A tryptophan lay in the middle of a largely helical site on the Rossmann-like domain-containing protein from Corynebacterium renale, with nonpolar side chains beside it and charged ones around the rim. A 68-residue minibinder was modelled against this surface, meeting it mainly through its second and third helices. All structures and outcomes were computed rather than measured, each effect coming from a comparison of predicted interfaces.

Target sequence: MNIAVATSEHADGSLAETLADLLGHAGHDVHTIPVQELQHAEDLRHTQALILVTADAELPDVAAHISDLARPGLIVAHTSLWHSFQVLDDAEVAGALVGSLAPIGDDTWAIDGANELITTILELLVGELKCNFVELEPAERRIAVSRRVWHGLSRAVARRADPSVHVPALPWVGDLDVYVNSFPEGDHLVKDLTTLIGMVAAWNGDADAELWALGRDF

Starting binder: FFDDVEDLKFLLDEEDLENLRAMKEFFKANKDDDEAKKLKKLFMSFLEYMEDEYFEGNDDDDDDDDDQ

Predicted complex (target, then binder):
Amino acid sequence: MNIAVATSEHADGSLAETLADLLGHAGHDVHTIPVQELQHAEDLRHTQALILVTADAELPDVAAHISDLARPGLIVAHTSLWHSFQVLDDAEVAGALVGSLAPIGDDTWAIDGANELITTILELLVGELKCNFVELEPAERRIAVSRRVWHGLSRAVARRADPSVHVPALPWVGDLDVYVNSFPEGDHLVKDLTTLIGMVAAWNGDADAELWALGRDF
Amino acid sequence: FFDDVEDLKFLLDEEDLENLRAMKEFFKANKDDDEAKKLKKLFMSFLEYMEDEYFEGNDDDDDDDDDQ
């Protein structure tokens, strides 16, 4: 298949690279392109599947842009665990087959498709990556996002006791803001999580996340 | 801090449980440090949230029958 991996400004570049490498080794014709370079439908004329690698907070705007370029039979998948396939509804109205595939660890991908056809296509693609797949209910996706955040924060504390522990980079501050603001207004977790993230950012030397935490109004 | 981390296997994978064990050692070694105490409280609050979210997701939504 001709596959385009489209990346946004704050995308996880390692995910895009991994997808392009693994799908290329599976025999697909894969190329990476910045999403802002997709301006006209003809830019996708040879593309059979478009995989969107974005920050969670960027995806709604990217999805709206892609919906103007979509055509019947184009496969459009995003890689956000935060969003459902429904962020791509407007592309689906244009005739695209829409869904998501998001890594959740242990060589496993969460798959979310608008129908059985796209779900089967995404499962086949994940199988070509030599990975497992699961389908997660909306609440299970939210728990998986929370576990991902908890994992990174807990590794930072674990490294305080064992310096050999690898601590993954914090998400982009736009995604941190979306996640923390998703808690109910007045919930003590908003302050607690912001404080936690600020402490970890300081330990990791992440100046952007540290400034984000200090700038939050309480 | 989490006296029995094995009780969290339903929520956390093995790497996360190892992180909890390391965190437990850190908090034990720093039990008199005010920053460590604050940090422990914040992590307990977050884990409690994840447990609550997990059970709400498995029990179908928000538990109230708003008379729909």
């Amino acid at each position: 298949m001709n596959i385009a991996v489209a990346t946004s400004e704050h995308a996880d570049g390692s995910l895009a690279e991994t997808l392009a490498d693994l799908l290329g080794h599976a025999g697909h014709d894969v190329h990476t392109i910045p999403v802002q370079e997709l301006q006209h439908a003809e830019d996708l004329r040879h593309t059979q599947a478009l995989i969107l690698v974005t920050a969670d907070a960027e995806l709604p705007d990217v999805a709206a842009h892609i919906s103007d370029l979509a055509r019947p039979g184009l496969i459009v998948a995003h890689t956000s665990l935060w969003h459902s396939f429904q962020v791509l509804d407007d592309a689906e109205v244009a005739g695209a087959l829409v869904g998501s595939l998001a890594p959740i660890g242990d060589d496993t991908w969460a798959i979310d498709g608008a129908n059985e056809l796209i779900t089967t296509i995404l499962e086949l693609l994940v199988g070509e990556l030599k990975c497992n797949f699961v389908e997660l209910e909306p609440a299970e996706r939210r728990i998986a996002v929370s576990r991902r955040v908890w994992h990174g924060l807990s590794r930072a504390v674990a490294r305080r006791a064992d310096p050999s522990v690898h601590v993954p980079a914090l998400p982009w501050v736009g995604d941190l803001d979306v996640y923390v603001n998703s808690f109910p207004e007045g919930d003590h977790l908003v302050k607690d999580l912001t404080t936690l993230i600020g402490m970890v950012a300081a330990w990791n030397g992440d100046a952007d996340a540290e400034l984000w935490a200090l700038g939050r109004d309480f | 801090f989490f006296d029995d981390v094995e009780d969290l296997k339903f929520l956390l994978d093995e790497e996360d449980l190892e992180n909890l064990r390391a965190m437990k050692e850190f908090f034990k070694a720093n039990k008199d440090d005010d920053e460590a105490k604050k940090l422990k409280k914040l992590f307990m609050s977050f884990l409690e949230y994840m447990e609550d979210e997990y059970f709400e997701g498995n029990d179908d939504d928000d538990d109230d029958d708003d008379d729909q």

Every replacement was made in the binder, and each mutant was judged against the baseline, the best design up to that point.

## Phe46 to Lys

For Phe46 to Lys, the result was a large loss of predicted binding relative to the baseline. Phe46, on the third helix, had rested against target Val149, Trp150, Leu153 and Leu193. The mutant could not be placed reliably, but burying a charged amine among these nonpolar groups was probably costly.

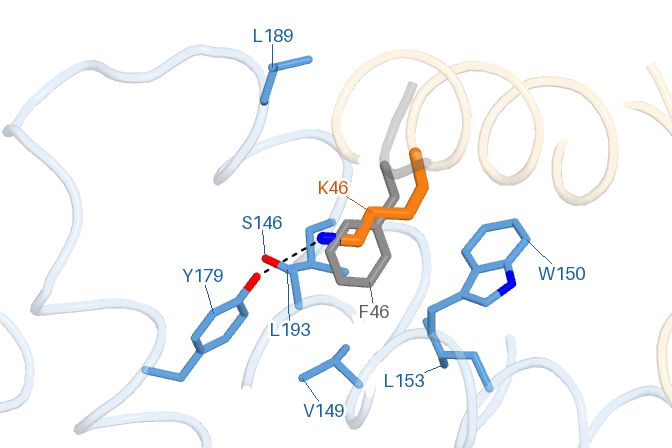
Phe46 to Lys, with the old side chain gray, the new one orange, and target residues including Val149, Trp150 and Leu193 blue. In every panel, a dashed line is a polar contact in that particular model; only those that persist from model to model count as bonds in the text.

## Leu11 to Thr, Phe46 to Leu

Leu11 to Thr with Phe46 to Leu sharply lowered predicted affinity. Leu11, on the first helix, had hydrogen-bonded through its backbone to target Arg147, while Phe46 had occupied the nonpolar pocket. No dependable pose emerged, and this mutant alone could not divide the blame.

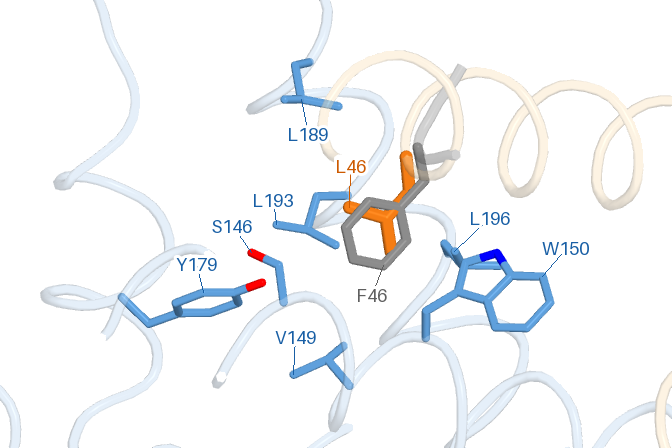
Phe46 to Leu near target Trp150, Leu189 and Leu193.

## Asp16 to Glu, Phe46 to Met

Asp16 to Glu with Phe46 to Met yielded a binder expected to grip less firmly than the baseline. Asp16, on the second helix, had formed a salt bridge with target Arg147, touched Trp150 and hydrogen-bonded to His151. Glutamate preserved the charge and methionine the hydrophobicity, but both changed shape. The new contacts remained uncertain.

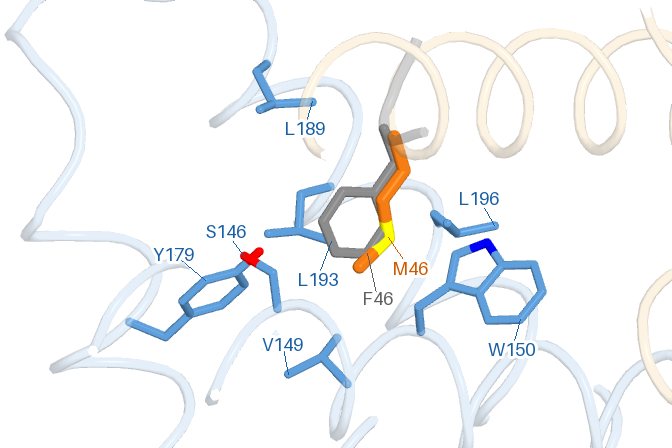
Phe46 to Met near target Val149, Trp150 and Leu193.

## Phe46 to Leu

With Phe46 to Leu alone, the binder was predicted to bind worse. Although its pose was unresolved, the loss suggested that the pocket beside target Trp150 preferred a broad aromatic ring to a smaller branched chain. The steeper fall of the earlier double mutant implied that Leu11 to Thr had added a cost there.

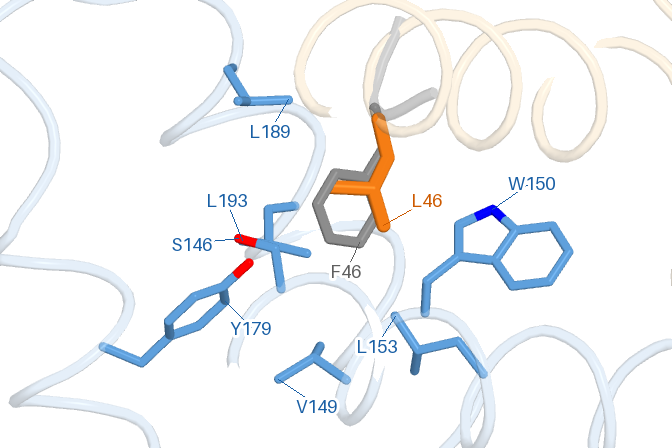
Phe46 to Leu near target Trp150, Leu153 and Tyr179.

## Leu20 to Met, Leu39 to Val

Leu20 to Met with Leu39 to Val left the modelled binder holding the target more tightly. Met20, on the second helix, retained the contact with target Trp150. Val39, on the third, kept target Met199 and Trp203 but no longer reached Val157 or Leu196. Binder Phe27 now met target Val157, while binder Met50 lost target Arg147.

Repacking may have improved the fit, though neither replacement was tested alone. Both entered the baseline.

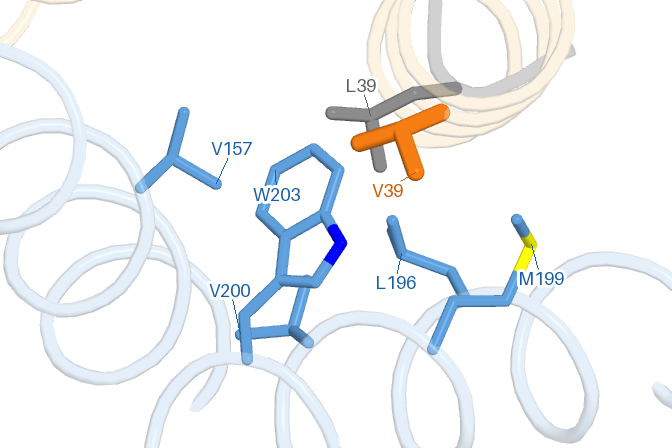
Leu39 to Val near target Val157, Met199 and Trp203.

## Phe2 to Gln, Tyr54 to Phe

The computed result for Phe2 to Gln with Tyr54 to Phe was a loss of binding. Position 2, in a loop, had no lasting target contact before or after. Tyr54, on the third helix, had only grazed target Ile143, and phenylalanine gave that up. Binder Phe26 also lost target Ala161. These small changes did not clearly explain the outcome.

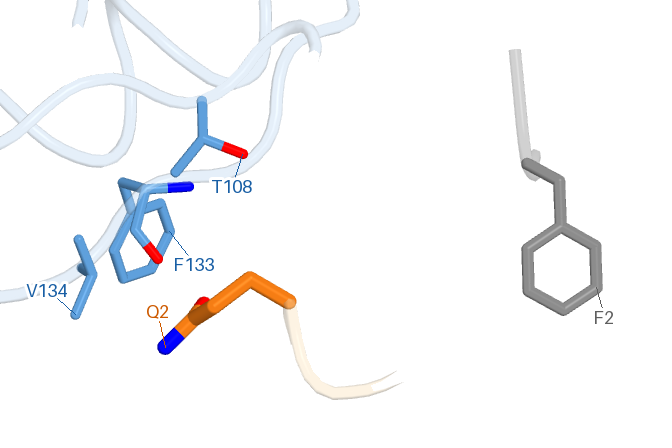
Phe2 to Gln, with the old binder laid onto the new pose, and target Thr108, Phe133 and Val134.

## Asp4 to Leu, Lys38 to Leu

Asp4 to Leu with Lys38 to Leu lowered predicted affinity. Loop position 4 found no steady partner in either form, and position 38, on the third helix, lay against target Met199 in both. Trading two charges for hydrophobic groups bought no new contact, and the cause of the loss remained unclear.

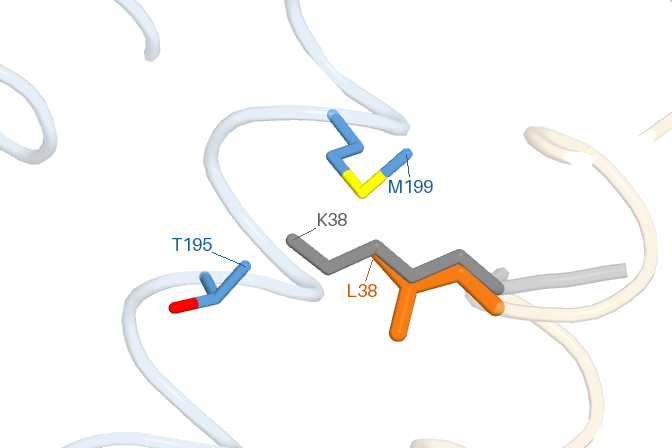
Lys38 to Leu beside target Thr195 and Met199.

## Gly57 to Thr, Asn58 to Tyr

Gly57 to Thr with Asn58 to Tyr yielded a binder predicted to grip more firmly. Neither original residue, late in the third helix, had engaged the target steadily. Thr57 now rested on target Ala139 and Ile143, and Tyr58 lay against target Glu140 and hydrogen-bonded to it.

Extending the interface apparently outweighed the loss of the contact between binder Phe27 and target Val157. Both replacements were carried forward.

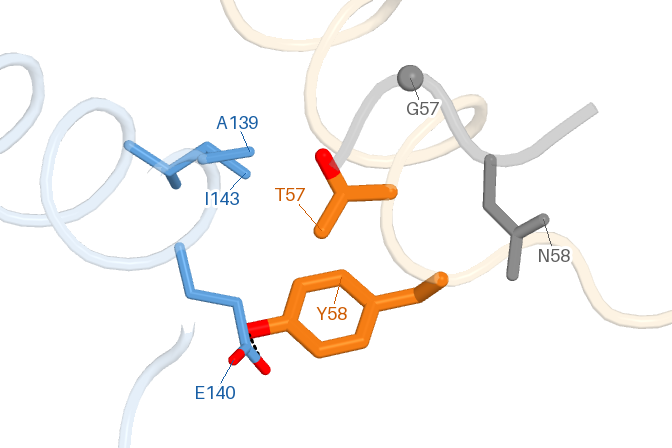
Gly57 to Thr and Asn58 to Tyr, with the old binder laid onto the new pose, beside target Ala139, Glu140 and Ile143.

## Tyr49 to Phe, Tyr58 to Thr

With Tyr49 to Phe and Tyr58 to Thr, the binder was expected to bind worse. Phe49, on the third helix, still met target Phe183 and Leu189 but lacked tyrosine's hydroxyl, and the hydrogen bond to target Arg142 vanished. Thr58 lost target Glu140, and its neighbor Thr57 lost target Ala139 and Ile143. A new contact between binder Met50 and Ile143 seemingly did not compensate.

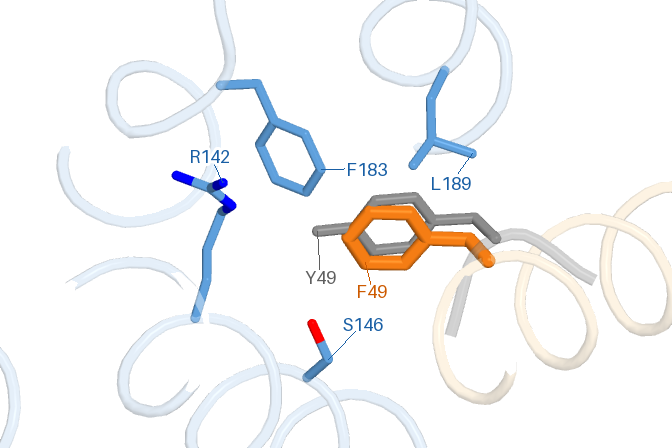
Tyr49 to Phe near target Arg142, Phe183 and Leu189.

## Tyr58 to Arg

Tyr58 to Arg left the binder less tightly bound in the prediction. Arginine might have paired with target Glu140, yet it made no stable contact, and the hydrogen bond from binder Tyr49 to target Arg142 also disappeared. A ring that both packed and hydrogen-bonded seemed to serve better than a flexible complementary charge.

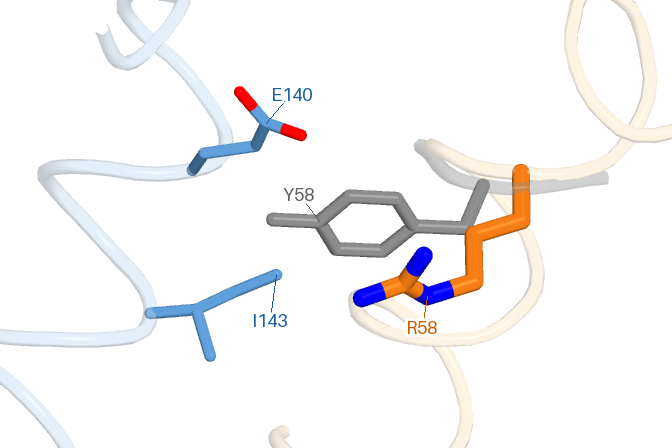
Tyr58 to Arg beside target Glu140 and Ile143.

## Leu12 to Phe

For Leu12 to Phe, the result was a gain in computed binding. This loop position, between the first two helices, touched target Trp150 before and after, but a phenyl ring plausibly offered the indole a broader surface. Binder Phe2 also reached Trp150 and binder Met50 regained target Arg147, although binder Asn19 stopped packing against target Ser154. Phe12 joined the baseline.

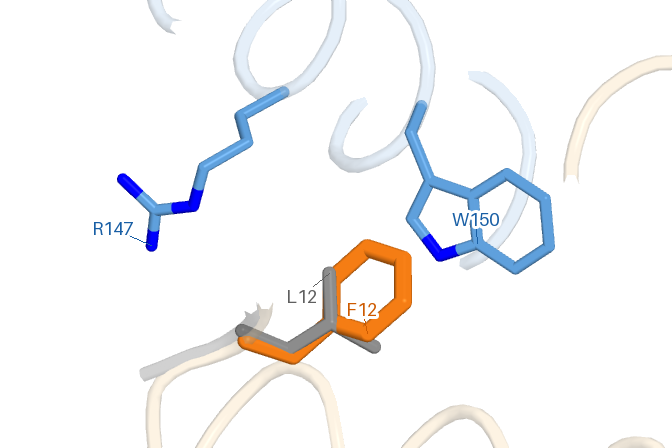
Leu12 to Phe beside target Arg147 and Trp150.

## Glu15 to Ile, Ala22 to Pro

Glu15 to Ile with Ala22 to Pro, both on the second helix, reduced predicted affinity. Glu15 had touched target His151 and formed a salt bridge with Arg155; isoleucine did neither. Pro22 gained a contact with target Ala158, while binder Phe46 lost target Leu153. The missing ion pair or proline's tendency to disturb helices could have been responsible.

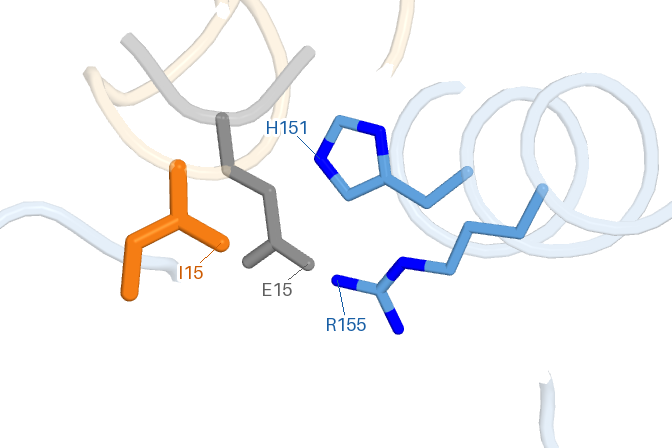
Glu15 to Ile beside target His151 and Arg155.

## Phe43 to Trp

Phe43 to Trp yielded a binder with a far weaker predicted grip. Phe43, on the third helix, had nestled among target Trp150, Leu153, Ser154, Val157 and Leu196. The larger indole lost Leu153 and Val157, suggesting that it could not seat as well. Binder Phe2 and Asp16 also lost their packing against target Trp150 and His151, respectively.

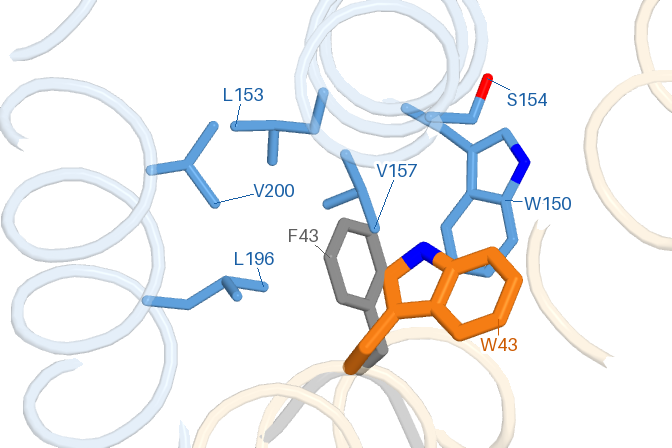
Phe43 to Trp near target Trp150, Leu153, Val157 and Leu196.

## Asp16 to Thr

With Asp16 to Thr, the binder was predicted to bind better. In this baseline, Asp16 touched and hydrogen-bonded to target His151 but no longer paired with Arg147. Threonine kept the hydrogen bond without the charge. Binder Asn19 regained its packing against target Ser154, and binder Phe46 exchanged target Ser146 for Tyr179.

Binder Asp13 also ceased to lie near target Asp106, perhaps easing repulsion. Thr16 was retained.

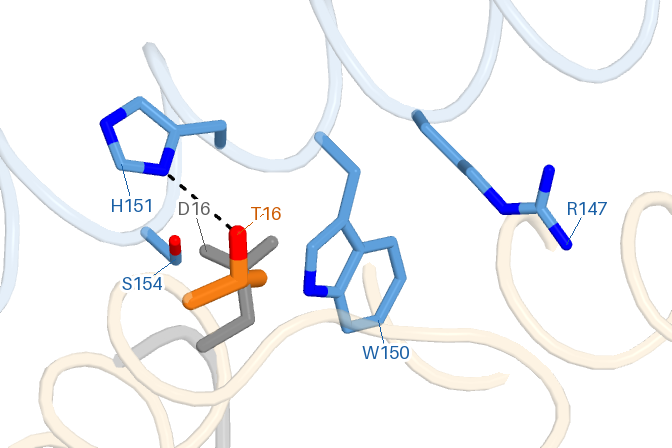
Asp16 to Thr near target Arg147, Trp150 and His151.

## Leu11 to Val, Phe46 to Leu

Leu11 to Val with Phe46 to Leu left the modelled binder much less tightly bound. Val11 preserved the backbone bond to target Arg147. Leu46 kept target Trp150 and Leu193 and added Leu189, but lost Val149, Leu153 and Tyr179, consistent with an underfilled pocket. Farther along, binder Tyr54 met target Ile143, while binder Tyr58 lost its hydrogen bond to target Glu140. Valine's share of the loss was unknown.

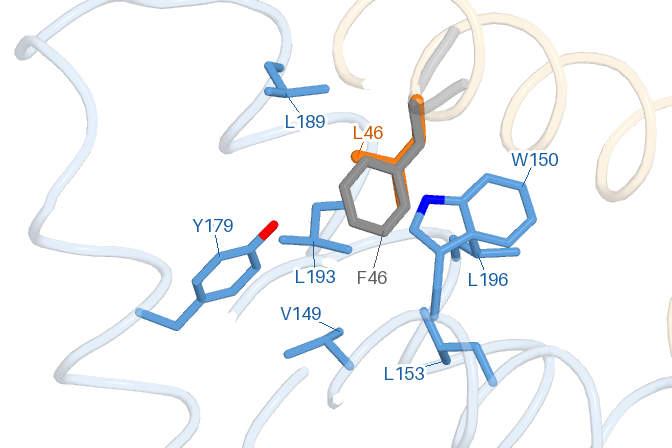
Phe46 to Leu near target Val149, Trp150, Leu153 and Leu189.

## Glu15 to Ile, Met23 to Phe

Glu15 to Ile with Met23 to Phe resulted in a large loss of predicted binding. Glu15 had rested on target His151, whereas isoleucine only brushed His151 and Arg155. Phe23 kept methionine's contacts with target Ser154 and Val157 and added Ala158. Among other shifts, binder Asn19 moved its hydrogen bond from target Ser154 to Arg155, and binder Phe46 lost target Leu153. The bulkier ring may have nudged the second helix, though its effect was not isolated.

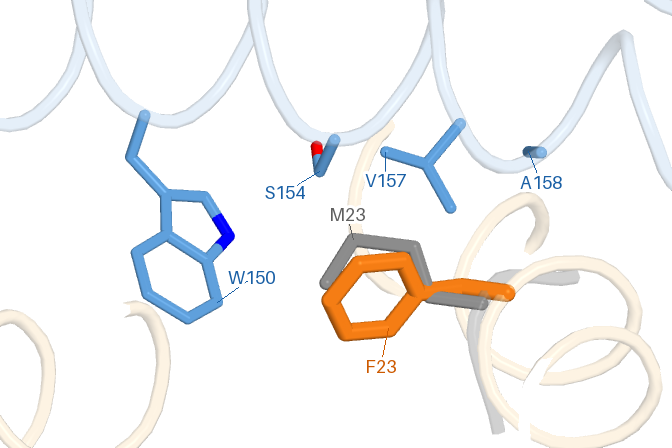
Met23 to Phe near target Ser154, Val157 and Ala158.

## Glu53 to Gln

Glu53 to Gln greatly lowered predicted affinity. Glu53, on the third helix, had lain against target Arg142 and Ile143 and formed a salt bridge with the arginine. Glutamine, similar in size but neutral, scarcely reached either. Binder Tyr49 and Tyr58 lost their hydrogen bonds to target Arg142 and Glu140, and binder Phe46 traded target Tyr179 for Ser146. The ion pair probably steadied the surrounding polar network.

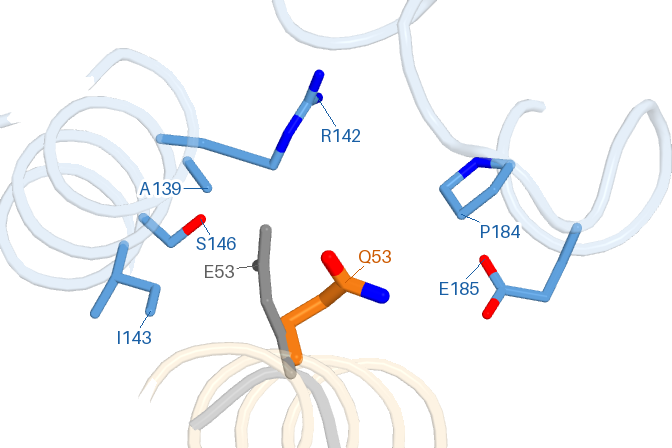
Glu53 to Gln beside target Arg142 and Ile143.

## The resulting binder

The best design was the Asp16 to Thr mutant, which also carried Phe12, Met20, Val39, Thr57 and Tyr58. Its interface was modelled with confidence, and its predicted binding far exceeded that of the start.

Final binder: FFDDVEDLKFLFDEETLENMRAMKEFFKANKDDDEAKKVKKLFMSFLEYMEDEYFETYDDDDDDDDDQ

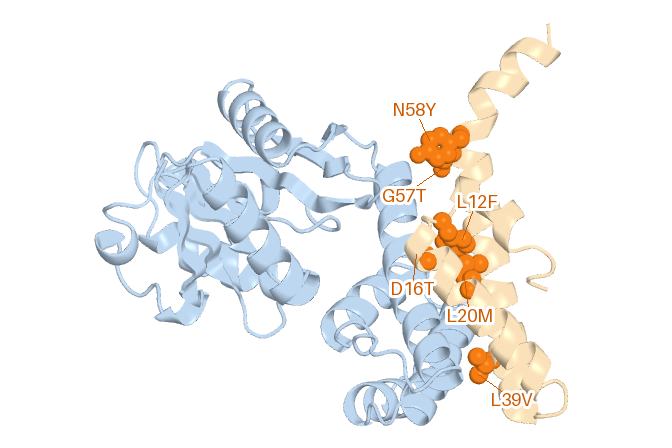
The final complex, with the target pale blue, the binder pale orange and the side chains that differ from the start as orange spheres.

The predictions favored a nonpolar center around target Trp150, with phenylalanine at binder positions 12, 43 and 46, and Met20 and Val39 as a jointly tested pair. At the rim they favored a small neutral hydrogen-bonding residue at binder position 16 facing target His151, a negative charge at 53 with Tyr49 alongside for target Arg142, and Thr57 with Tyr58 to cover target Ala139, Glu140 and Ile143.

They disfavored lysine or leucine at binder position 46, tryptophan at 43, neutral glutamine at 53 and arginine at 58. Isoleucine at 15 also fared poorly, though only tested alongside Pro22 or Phe23. Overall, the predictions favored aromatic rings sized to their pockets, bordered by polar groups with definite partners.